Substitutions in a nanobody modelled against a B9 domain protein

The nanobody covered a surface of Saprolegnia B9 domain-containing protein 1 formed by several β-strands and an adjacent helical stretch. This surface mixed aliphatic and aromatic side chains with scattered polar and charged ones. All structures and binding outcomes reported here were computed, and none was measured.

Target sequence: MAAPTVASSFHVMCTGQIQSITYDGVENLYCKYGLTYGSDWHLEHGVESGLSQIGYRAAARREIAFHFPLDMTFKTTNPFGWPRLVLSVYGMDMLGRDVIRGYGSVLLPTVAGTHTKRIPLFKPQSSSMLQGFIAWLTASPPEFFDAKFIAQSDGRELTRVTSQGFATVEVNVTLHGFQQHGYVFTA

Starting nanobody (VHH) sequence: QVQLQESGGGLVQAGGSLRLSCAASGGAFFLSMMAWFRQAPGKAREFAAGIILLRGTTDYEDSVKGRFTISRDNAKNTMYLQMNSLKPEDTAVYYCAASIEPPRRGAWRPEDFHYWGKGTQVTVSS

Co-folded model of the target and the binder:
């Protein structure tokens, strides 16, 4: 028997937090998150971006805790262009100036359930590299952004991007409508 | 790519008001500061007003303090410049500019800005 045809809306619900950032040699950090997603995607609930309070290193710890909440629901007609979480990490120097500490991104999990993601943070060595990185992140297809092949190979090719640490993000993902339309997400 | 689109320019009599808008798209998340620069005929492009997006702090060139107000709608990634008590010397092309790096103390220099709009003409008649 053929599967019934269903109206073409799919929903992805993500809840969780930016738990912490591990970053050597700094005493304070704050972070900003943003979302990128394909043109067929819409944010039905939640905020496109958010800015954390400044977090300070506890003595003897390498990580700075934030527990900054993430709560978002997406609606789409097309699973291509899957949502990506983008982080900008900053600190303050001794003169009270904001300093870029790094950037990272991760595709939101495509499998329902609870996930912990460790997002490498990279600090481009020049503003031209940063502009290039931003252009690359805002270019469209997810298959082009297999982050491990591009970021690791370019960074591992001894270029001007260094990994300075990582952010730990916990998310629970709930998917609705995908299986009804014949899309399969393994796990 | 970040793109900046200005609007709101035009012709106004001295003492009048205009509100300029600058909408940012294509990566507005990465912007750390935005500013308005202006260029009068035969002159260099000069800072008029700026806003630090991370903290919301504003700064103004002395000749526009008290007359111009810069603001931002965070939800729409749009920066505004409310220009009141306009004078003929305010006549210029006004450019929206944005930077992905946090501001350096001391100056709002054009070379510190990575993205620029095409400009909008403001003409203040006597």
């Amino acid at each position: 028997m053929a599967a019934p045809t269903v109206a073409s809306s799919f929903h992805v619900m993500c809840t969780g937090q930016i738990q912490s950032i591990t970053y050597d040699g700094v005493e304070n950090l704050y972070c900003k998150y943003g979302l990128t997603y394909g043109s067929d995607w819409h944010l039905e609930h939640g905020v496109e971006s958010g800015l954390s309070q400044i977090g300070y290193r506890a003595a003897a710890r390498r990580e700075i805790a934030f527990h900054f909440p993430l709560d978002m629901t997406f609606k789409t007609t097309n699973p291509f262009g899957w949502p990506r979480l983008v982080l900008s990490v900053y600190g303050m120097d001794m003169l009270g100036r904001d300093v870029i500490r790094g950037y990272g991104s991760v595709l939101l999990p495509t499998v329902a359930g609870t996930h912990t993601k460790r997002i490498p943070l990279f600090k481009p060595q020049s503003s031209s590299m940063l502009q290039g990185f931003i252009a690359w992140l805002t270019a469209s297809p997810p298959e082009f952004f297999d982050a491990k092949f591009i970021a690791q190979s370019d960074g591992r090719e001894l270029t001007r991007v260094t990994s300075q640490g990582f952010a730990t993000v916990e998310v629970n993902v709930t998917l609705h409508g995908f299986q009804q339309h014949g899309y399969v997400f393994t796990a | 790519q970040v793109q900046l689109q200005e609007s709101g320019g035009g012709l106004v009599q001295a003492g009048g008001s205009l509100r300029l808008s600058c909408a940012a798209s294509g990566g507005a998340f990465f912007l750390s500061m935005m500013a308005w620069f202006r260029q009068a005929p035969g002159k260099a492009r000069e800072f008029a007003a700026g806003i630090i997006l991370l903290r919301g702090t504003t700064d103004y060139e002395d000749s526009v303090k008290g007359r111009f107000t810069i603001s931002r709608d965070n939800a729409k990634n749009t920066m505004y410049l409310q220009m009141n008590s306009l004078k003929p010397e305010d006549t210029a092309v006004y450019y929206c500019a944005a930077s992905i790096e946090p501001p350096r103390r001391g100056a709002w220099r054009p070379e510190d800005f990575h993205y620029w709009g095409k400009g909008t003409q403001v003409t203040v008649s006597s």

Residues are numbered sequentially along each chain, without an antibody numbering scheme. Initially, binder Phe29 and Phe30 in CDR1 lay against the target's strands and helix, while Leu54 and Arg55 in CDR2 met target Asp98. CDR3 reached target Tyr90, Ile100, Leu130 and Gln131. Each mutant was compared with the best design up to that point, called the template, beginning with this sequence.

The first mutant combined E101A, P102L and R105P in CDR3 and was more likely to bind, by the model. Binder Leu102 kept the proline's contacts with target Tyr90, Asp98 and Ile100 and added Val99. Ala101 gave up the glutamate's contact with target Ile100, and Pro105 grazed target Arg97. Leucine's longer reach may have helped, although no substitution was tested alone. This mutant became the template.

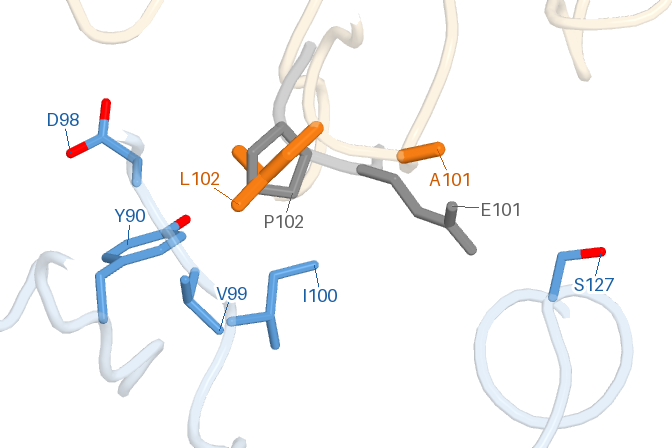
P102L and E101A near target Tyr90, Asp98, Val99 and Ile100, with old side chains gray, new ones orange and target residues blue. Throughout, dashed lines are the polar contacts of just the one model drawn; the text goes by what most predictions agree on, which may be fewer bonds.

With I52K in CDR2 and I100L in CDR3, the modelled likelihood of binding rose. Binder position 52 made no stable contact in either form. Leu100 retained target Ser127 and Leu130 and added Gln131. Nearby, the backbone of binder Ala101 gained a hydrogen bond to target Tyr103, and Leu102 moved from target Val99 and Ile100 to Ser127 and Leu130. The differently branched side chain may have let CDR3 settle against the helix. Both substitutions were carried forward.

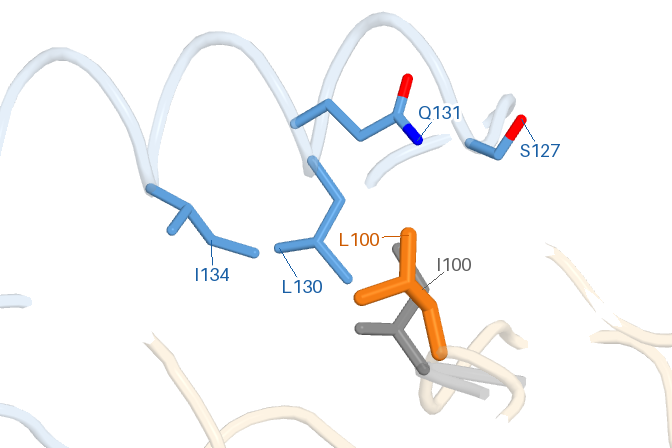
I100L beside target Ser127, Leu130, Gln131 and Ile134.

The CDR1 pair G26L and F29L made binding far less likely in the model. Binder Leu26 reached target Thr138. Leu29 kept the backbone hydrogen bond to target Lys32 and the packing on Gly34 and Val86, but no longer packed against Lys32, Tyr33, Leu87 or Ser88. A flat ring probably covered these strands better than leucine could. The template was retained.

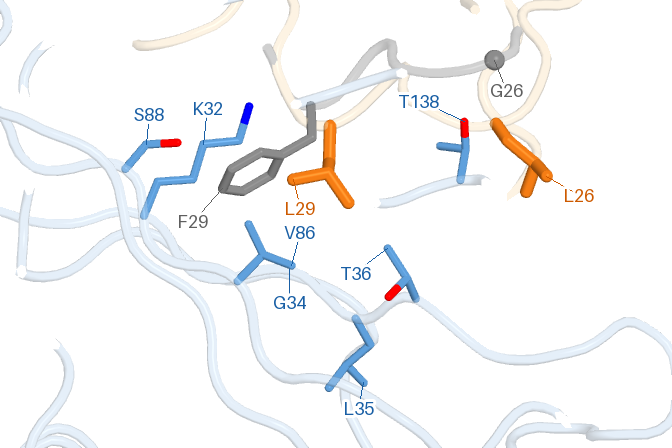
F29L and G26L with target Lys32, Gly34, Val86, Ser88 and Thr138.

A mutant carrying R55L in CDR2 with P103I and Y115F in CDR3 was much less likely to bind, by the model, and could not be placed reliably on the target. In the template, binder Arg55 formed a salt bridge with target Asp98 and a hydrogen bond to Tyr30. Binder Pro103 rested on target Ile100, Lys123 and Pro124, and Tyr115 hydrogen-bonded to target Gln131. The substitutions removed a charge, a backbone constraint and a hydroxyl, any of which could have mattered.

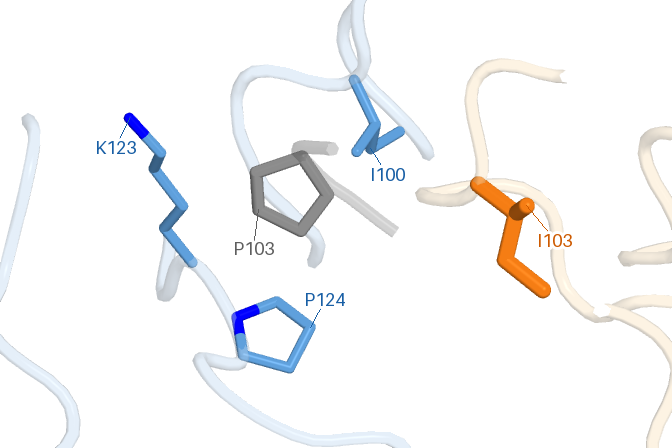
P103I near target Ile100, Lys123 and Pro124, with the mutant laid onto the template's pose.

Introducing G26Q, A28T and M33R into CDR1 gave a design the model judged more likely to bind. None of the new side chains held a contact with the target, though binder Leu102 gained one with target Pro124. The contacts did not clearly explain the improvement. All three substitutions entered the template.

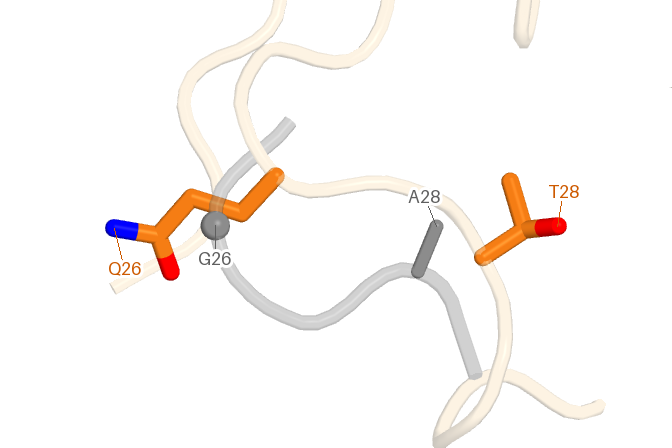
G26Q and A28T, with no target residue close enough to be drawn.

Predicted binding became far less likely with L54W in CDR2 and L102F and Y115L in CDR3, and no dependable pose emerged. Binder Leu54 had fitted among target Tyr30, Leu51, Tyr90 and Asp98, and Leu102 against target Pro124, Ser127 and Leu130. Aromatic rings may have been too bulky for these sites, while leucine at binder position 115 could not preserve the hydrogen bond to target Gln131.

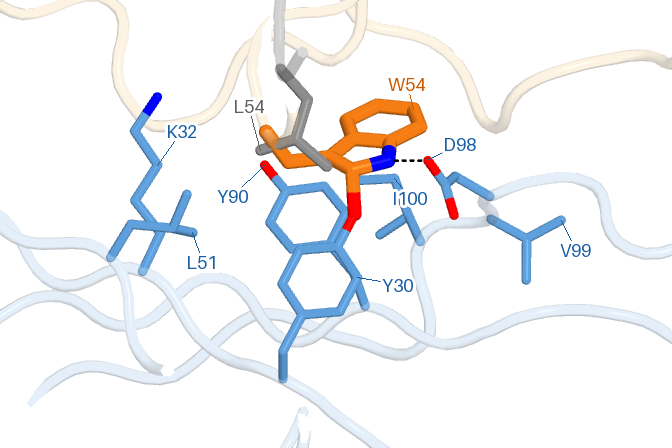
L54W among target Tyr30, Leu51, Tyr90 and Asp98.

The mutant with L54V, L100Y and A101I was also much less likely to bind, by the model, and its placement was uncertain. Valine shortened the CDR2 side chain that had reached target Leu51 and Tyr90. Tyrosine and isoleucine added bulk where CDR3 had packed on the target helix and hydrogen-bonded to target Tyr103. Lost reach and crowding were both plausible causes.

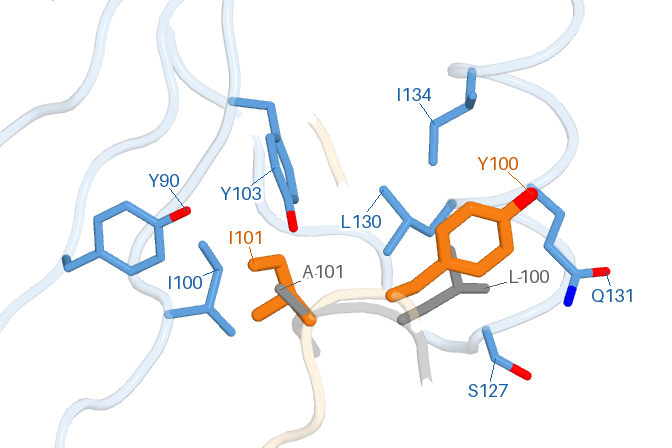
L100Y and A101I near target Tyr103, Ser127, Leu130 and Gln131.

R55P alone sharply lowered the modelled likelihood of binding and left no credible pose. Proline could reproduce neither the salt bridge from binder Arg55 to target Asp98 nor the hydrogen bond to target Tyr30. This result singled out position 55 as important, although proline may have distorted CDR2 as well as removing the charge.

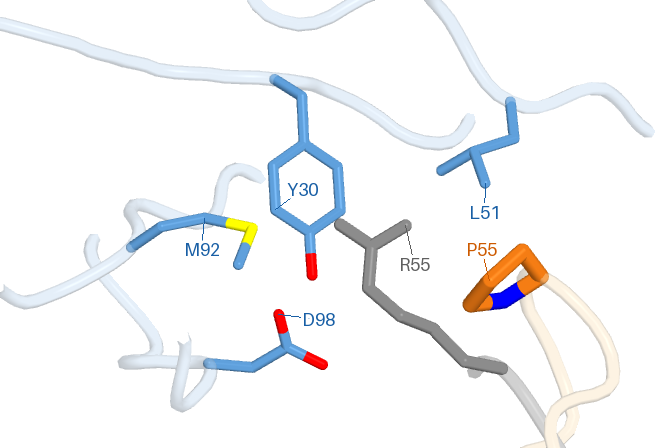
R55P near target Tyr30, Leu51, Met92 and Asp98.

Combining F29N and F30W in CDR1 with P103V in CDR3 left the nanobody far less likely to bind, by the model, with no well-defined complex. Binder Phe30 had occupied a hydrophobic patch of target Val86, Tyr103, Leu130, Phe133, Ile134 and Leu137, which may not have accommodated tryptophan. Asparagine at binder position 29 offered a small polar group where a ring had covered the strands, and valine removed a proline from the interface.

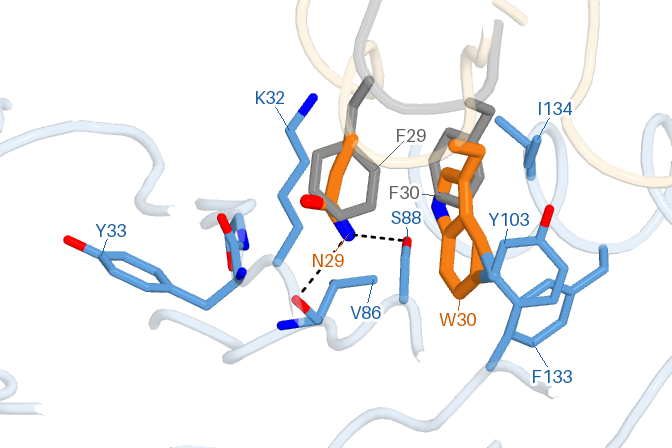
F30W and F29N with target Lys32, Val86, Tyr103, Phe133 and Ile134.

For L54T in CDR2 with P105D in CDR3, the model made binding much less likely. Binder Thr54 gained a hydrogen bond to target Asp98 but lost Leu51, and Asp105 lacked the proline's light contact with target Arg97. The nanobody shifted, taking its Phe29 side chain off target Lys32 and Ser88. The new hydrogen bond apparently did not compensate for the lost packing.

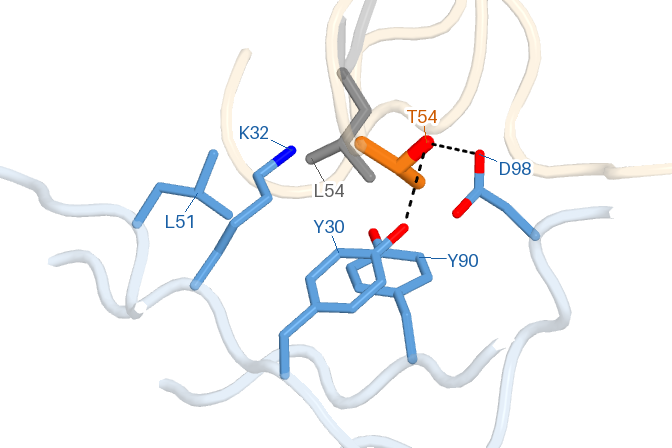
L54T beside target Tyr30, Leu51, Tyr90 and Asp98.

K52I and L102P, both reversions, were tested with P105G, and the mutant was far less likely to bind in the model. Binder positions 52 and 105 made no lasting contact. Pro102 lay on target Ile100 instead of Pro124, Ser127 and Leu130. The pose moved and binder Ala101 lost its hydrogen bond to target Tyr103, suggesting that CDR3 was no longer seated as before.

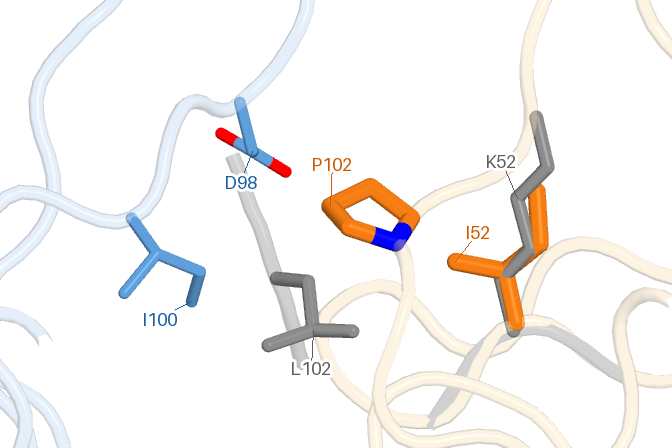
L102P and K52I with target Asp98 and Ile100, the template laid onto the new pose.

The single substitution L102G caused a large fall in the predicted likelihood of binding. Glycine only brushed target Ile100, leaving the leucine's contacts with Pro124, Ser127 and Leu130 unmade. Binder Phe30 also lost target Leu130 and Phe133, and binder Leu100 lost target Ser127. Leu102 therefore seemed to support neighbouring contacts as well as its own, though added loop flexibility may have contributed.

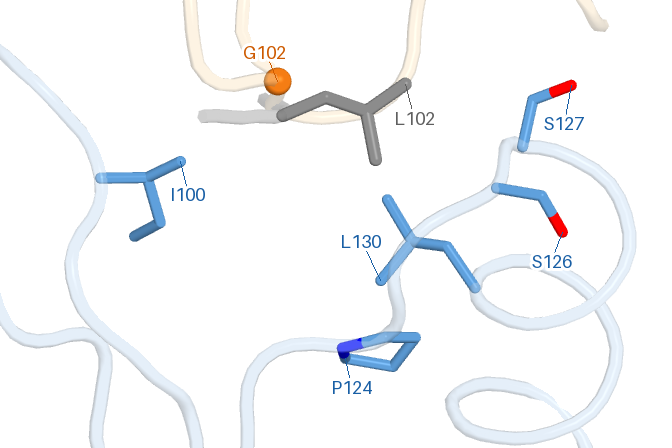
L102G near target Ile100, Pro124, Ser127 and Leu130.

The CDR3 set L102N, H114Y and Y115R was much less likely to bind, by the model. Binder Tyr114 packed on target Gln131, whereas the histidine had only skimmed Ser127. Arg115 lost the hydrogen bond to target Gln131, and Asn102 held no contact. Asparagine is close to leucine in size, so this was consistent with a need for nonpolar character at binder position 102.

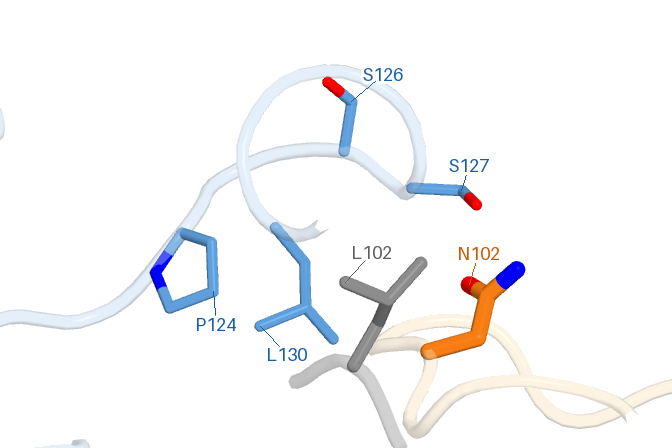
L102N near target Pro124, Ser126, Ser127 and Leu130.

S32D in CDR1 made the nanobody more likely to bind, by the model. Neither serine nor aspartate made a persistent contact with the target. Binder Leu54 gained packing on target Lys32, and Arg55 lost its hydrogen bond to target Tyr30 while keeping the salt bridge. The benefit was presumably indirect, since the contacts gave no clear cause. This mutant became the template.

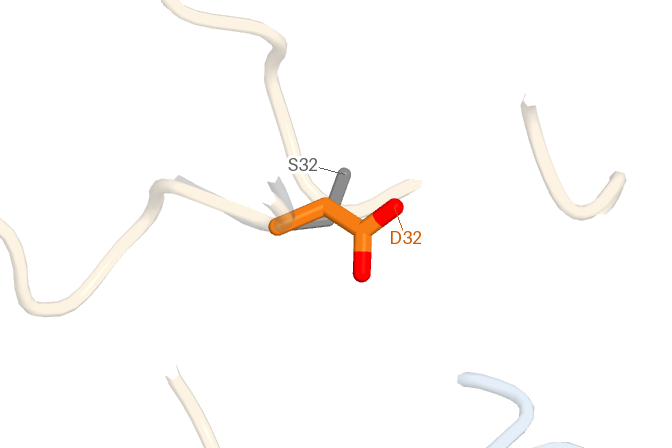
S32D, with no target residue near enough to be drawn.

With L102P, P103L and P105R in CDR3, modelled binding was far less likely. Binder Pro102 only grazed target Ile100, and Leu103 made none of the proline's contacts with target Ile100, Lys123 and Pro124. Arg105 met target Arg97 only lightly, placing like charges near each other. Rearranging the prolines probably reshaped the loop, which also lost its hydrogen bond to target Tyr103.

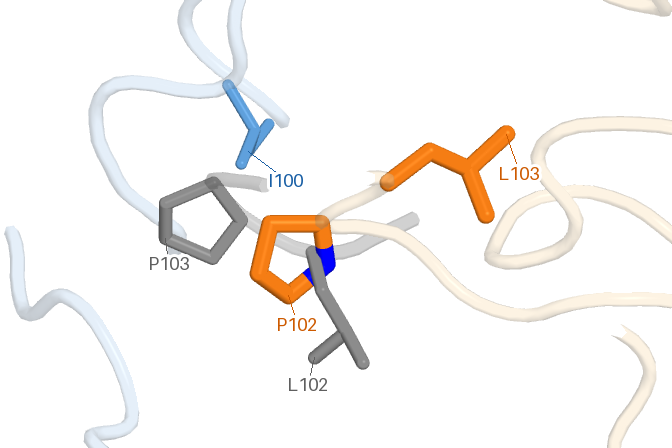
P103L and L102P near target Ile100, with the template laid onto the new pose.

R33N in CDR1 with the reversion A101E in CDR3 greatly reduced the computed likelihood of binding. Binder position 33 remained out of contact. Glu101 hydrogen-bonded to target Ser127, in place of the alanine's packing on target Ile100 and backbone hydrogen bond to Tyr103. Binder Leu102 and Pro103 lost target Pro124 and Lys123, respectively. A small residue at position 101 may have allowed the loop to lie closer.

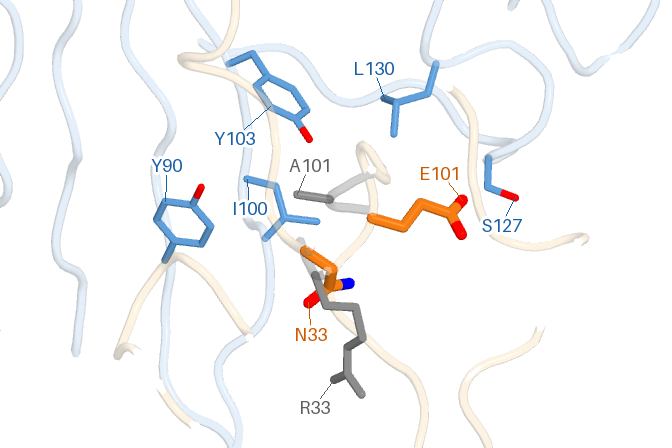
A101E and R33N with target Ile100, Tyr103, Ser127 and Leu130.

F30P, R55E and L102A, one in each CDR, produced a mutant far less likely to bind, by the model, with no trustworthy placement. Binder positions 30 and 102 lost much of the nonpolar surface that had met the target helix. Glu55 put a negative charge where arginine had paired with target Asp98. Their separate effects could not be resolved.

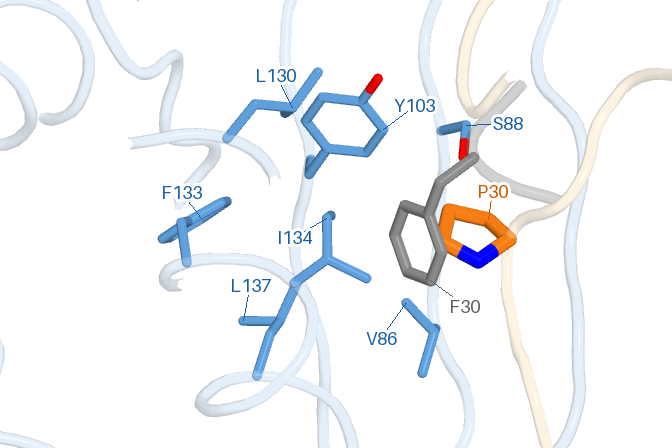
F30P near target Val86, Tyr103, Phe133, Ile134 and Leu137.

The model rated F29K in CDR1 with L54Y in CDR2 much less likely to bind and settled on no reliable pose. Lysine replaced the binder ring that had packed on target Lys32 through Gly34 and Val86 through Ser88, possibly introducing charge repulsion. Tyrosine, like tryptophan earlier, may have been too large for the site beside target Leu51 and Tyr90.

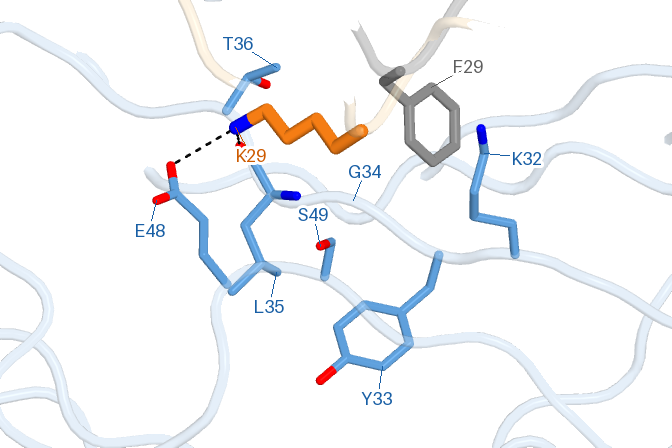
F29K near target Lys32, Tyr33, Gly34 and Glu48.

The best design overall was the S32D mutant, which also carried G26Q, A28T, M33R, I52K, I100L, E101A, P102L and R105P. By the model, it was far more likely to bind than the starting nanobody, and its interface was predicted with confidence.

Final sequence: QVQLQESGGGLVQAGGSLRLSCAASQGTFFLDRMAWFRQAPGKAREFAAGIKLLRGTTDYEDSVKGRFTISRDNAKNTMYLQMNSLKPEDTAVYYCAASLALPRPGAWRPEDFHYWGKGTQVTVSS

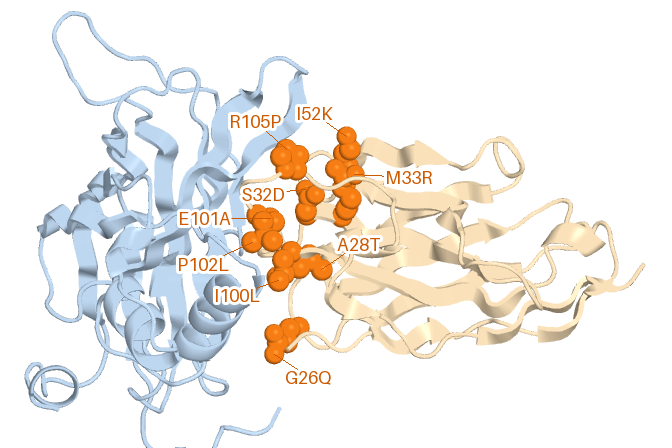
The final complex, with the target pale blue, the binder pale orange and side chains that differ from the start as orange spheres.

For this target, the predictions favored phenylalanine at binder position 29 over the strands and at 30 in the hydrophobic patch around target Val86 and Ile134. In CDR2 they favored leucine at 54, beside target Leu51 and Tyr90, and arginine at 55, opposite target Asp98. In CDR3 they favored leucines at 100 and 102 against the helix, a small residue at 101 with its backbone bonded to target Tyr103, prolines at 103 and 105, and Tyr115 bonded to target Gln131. Polar or charged residues were accepted at binder positions 26, 28, 32, 33 and 52, outside the direct interface. The predictions disfavored shrinking, enlarging or adding polarity to the main hydrophobic side chains, and replacing Arg55. Only binder positions 32, 55 and 102 were tested singly, so the other preferences remained inferences from combined substitutions.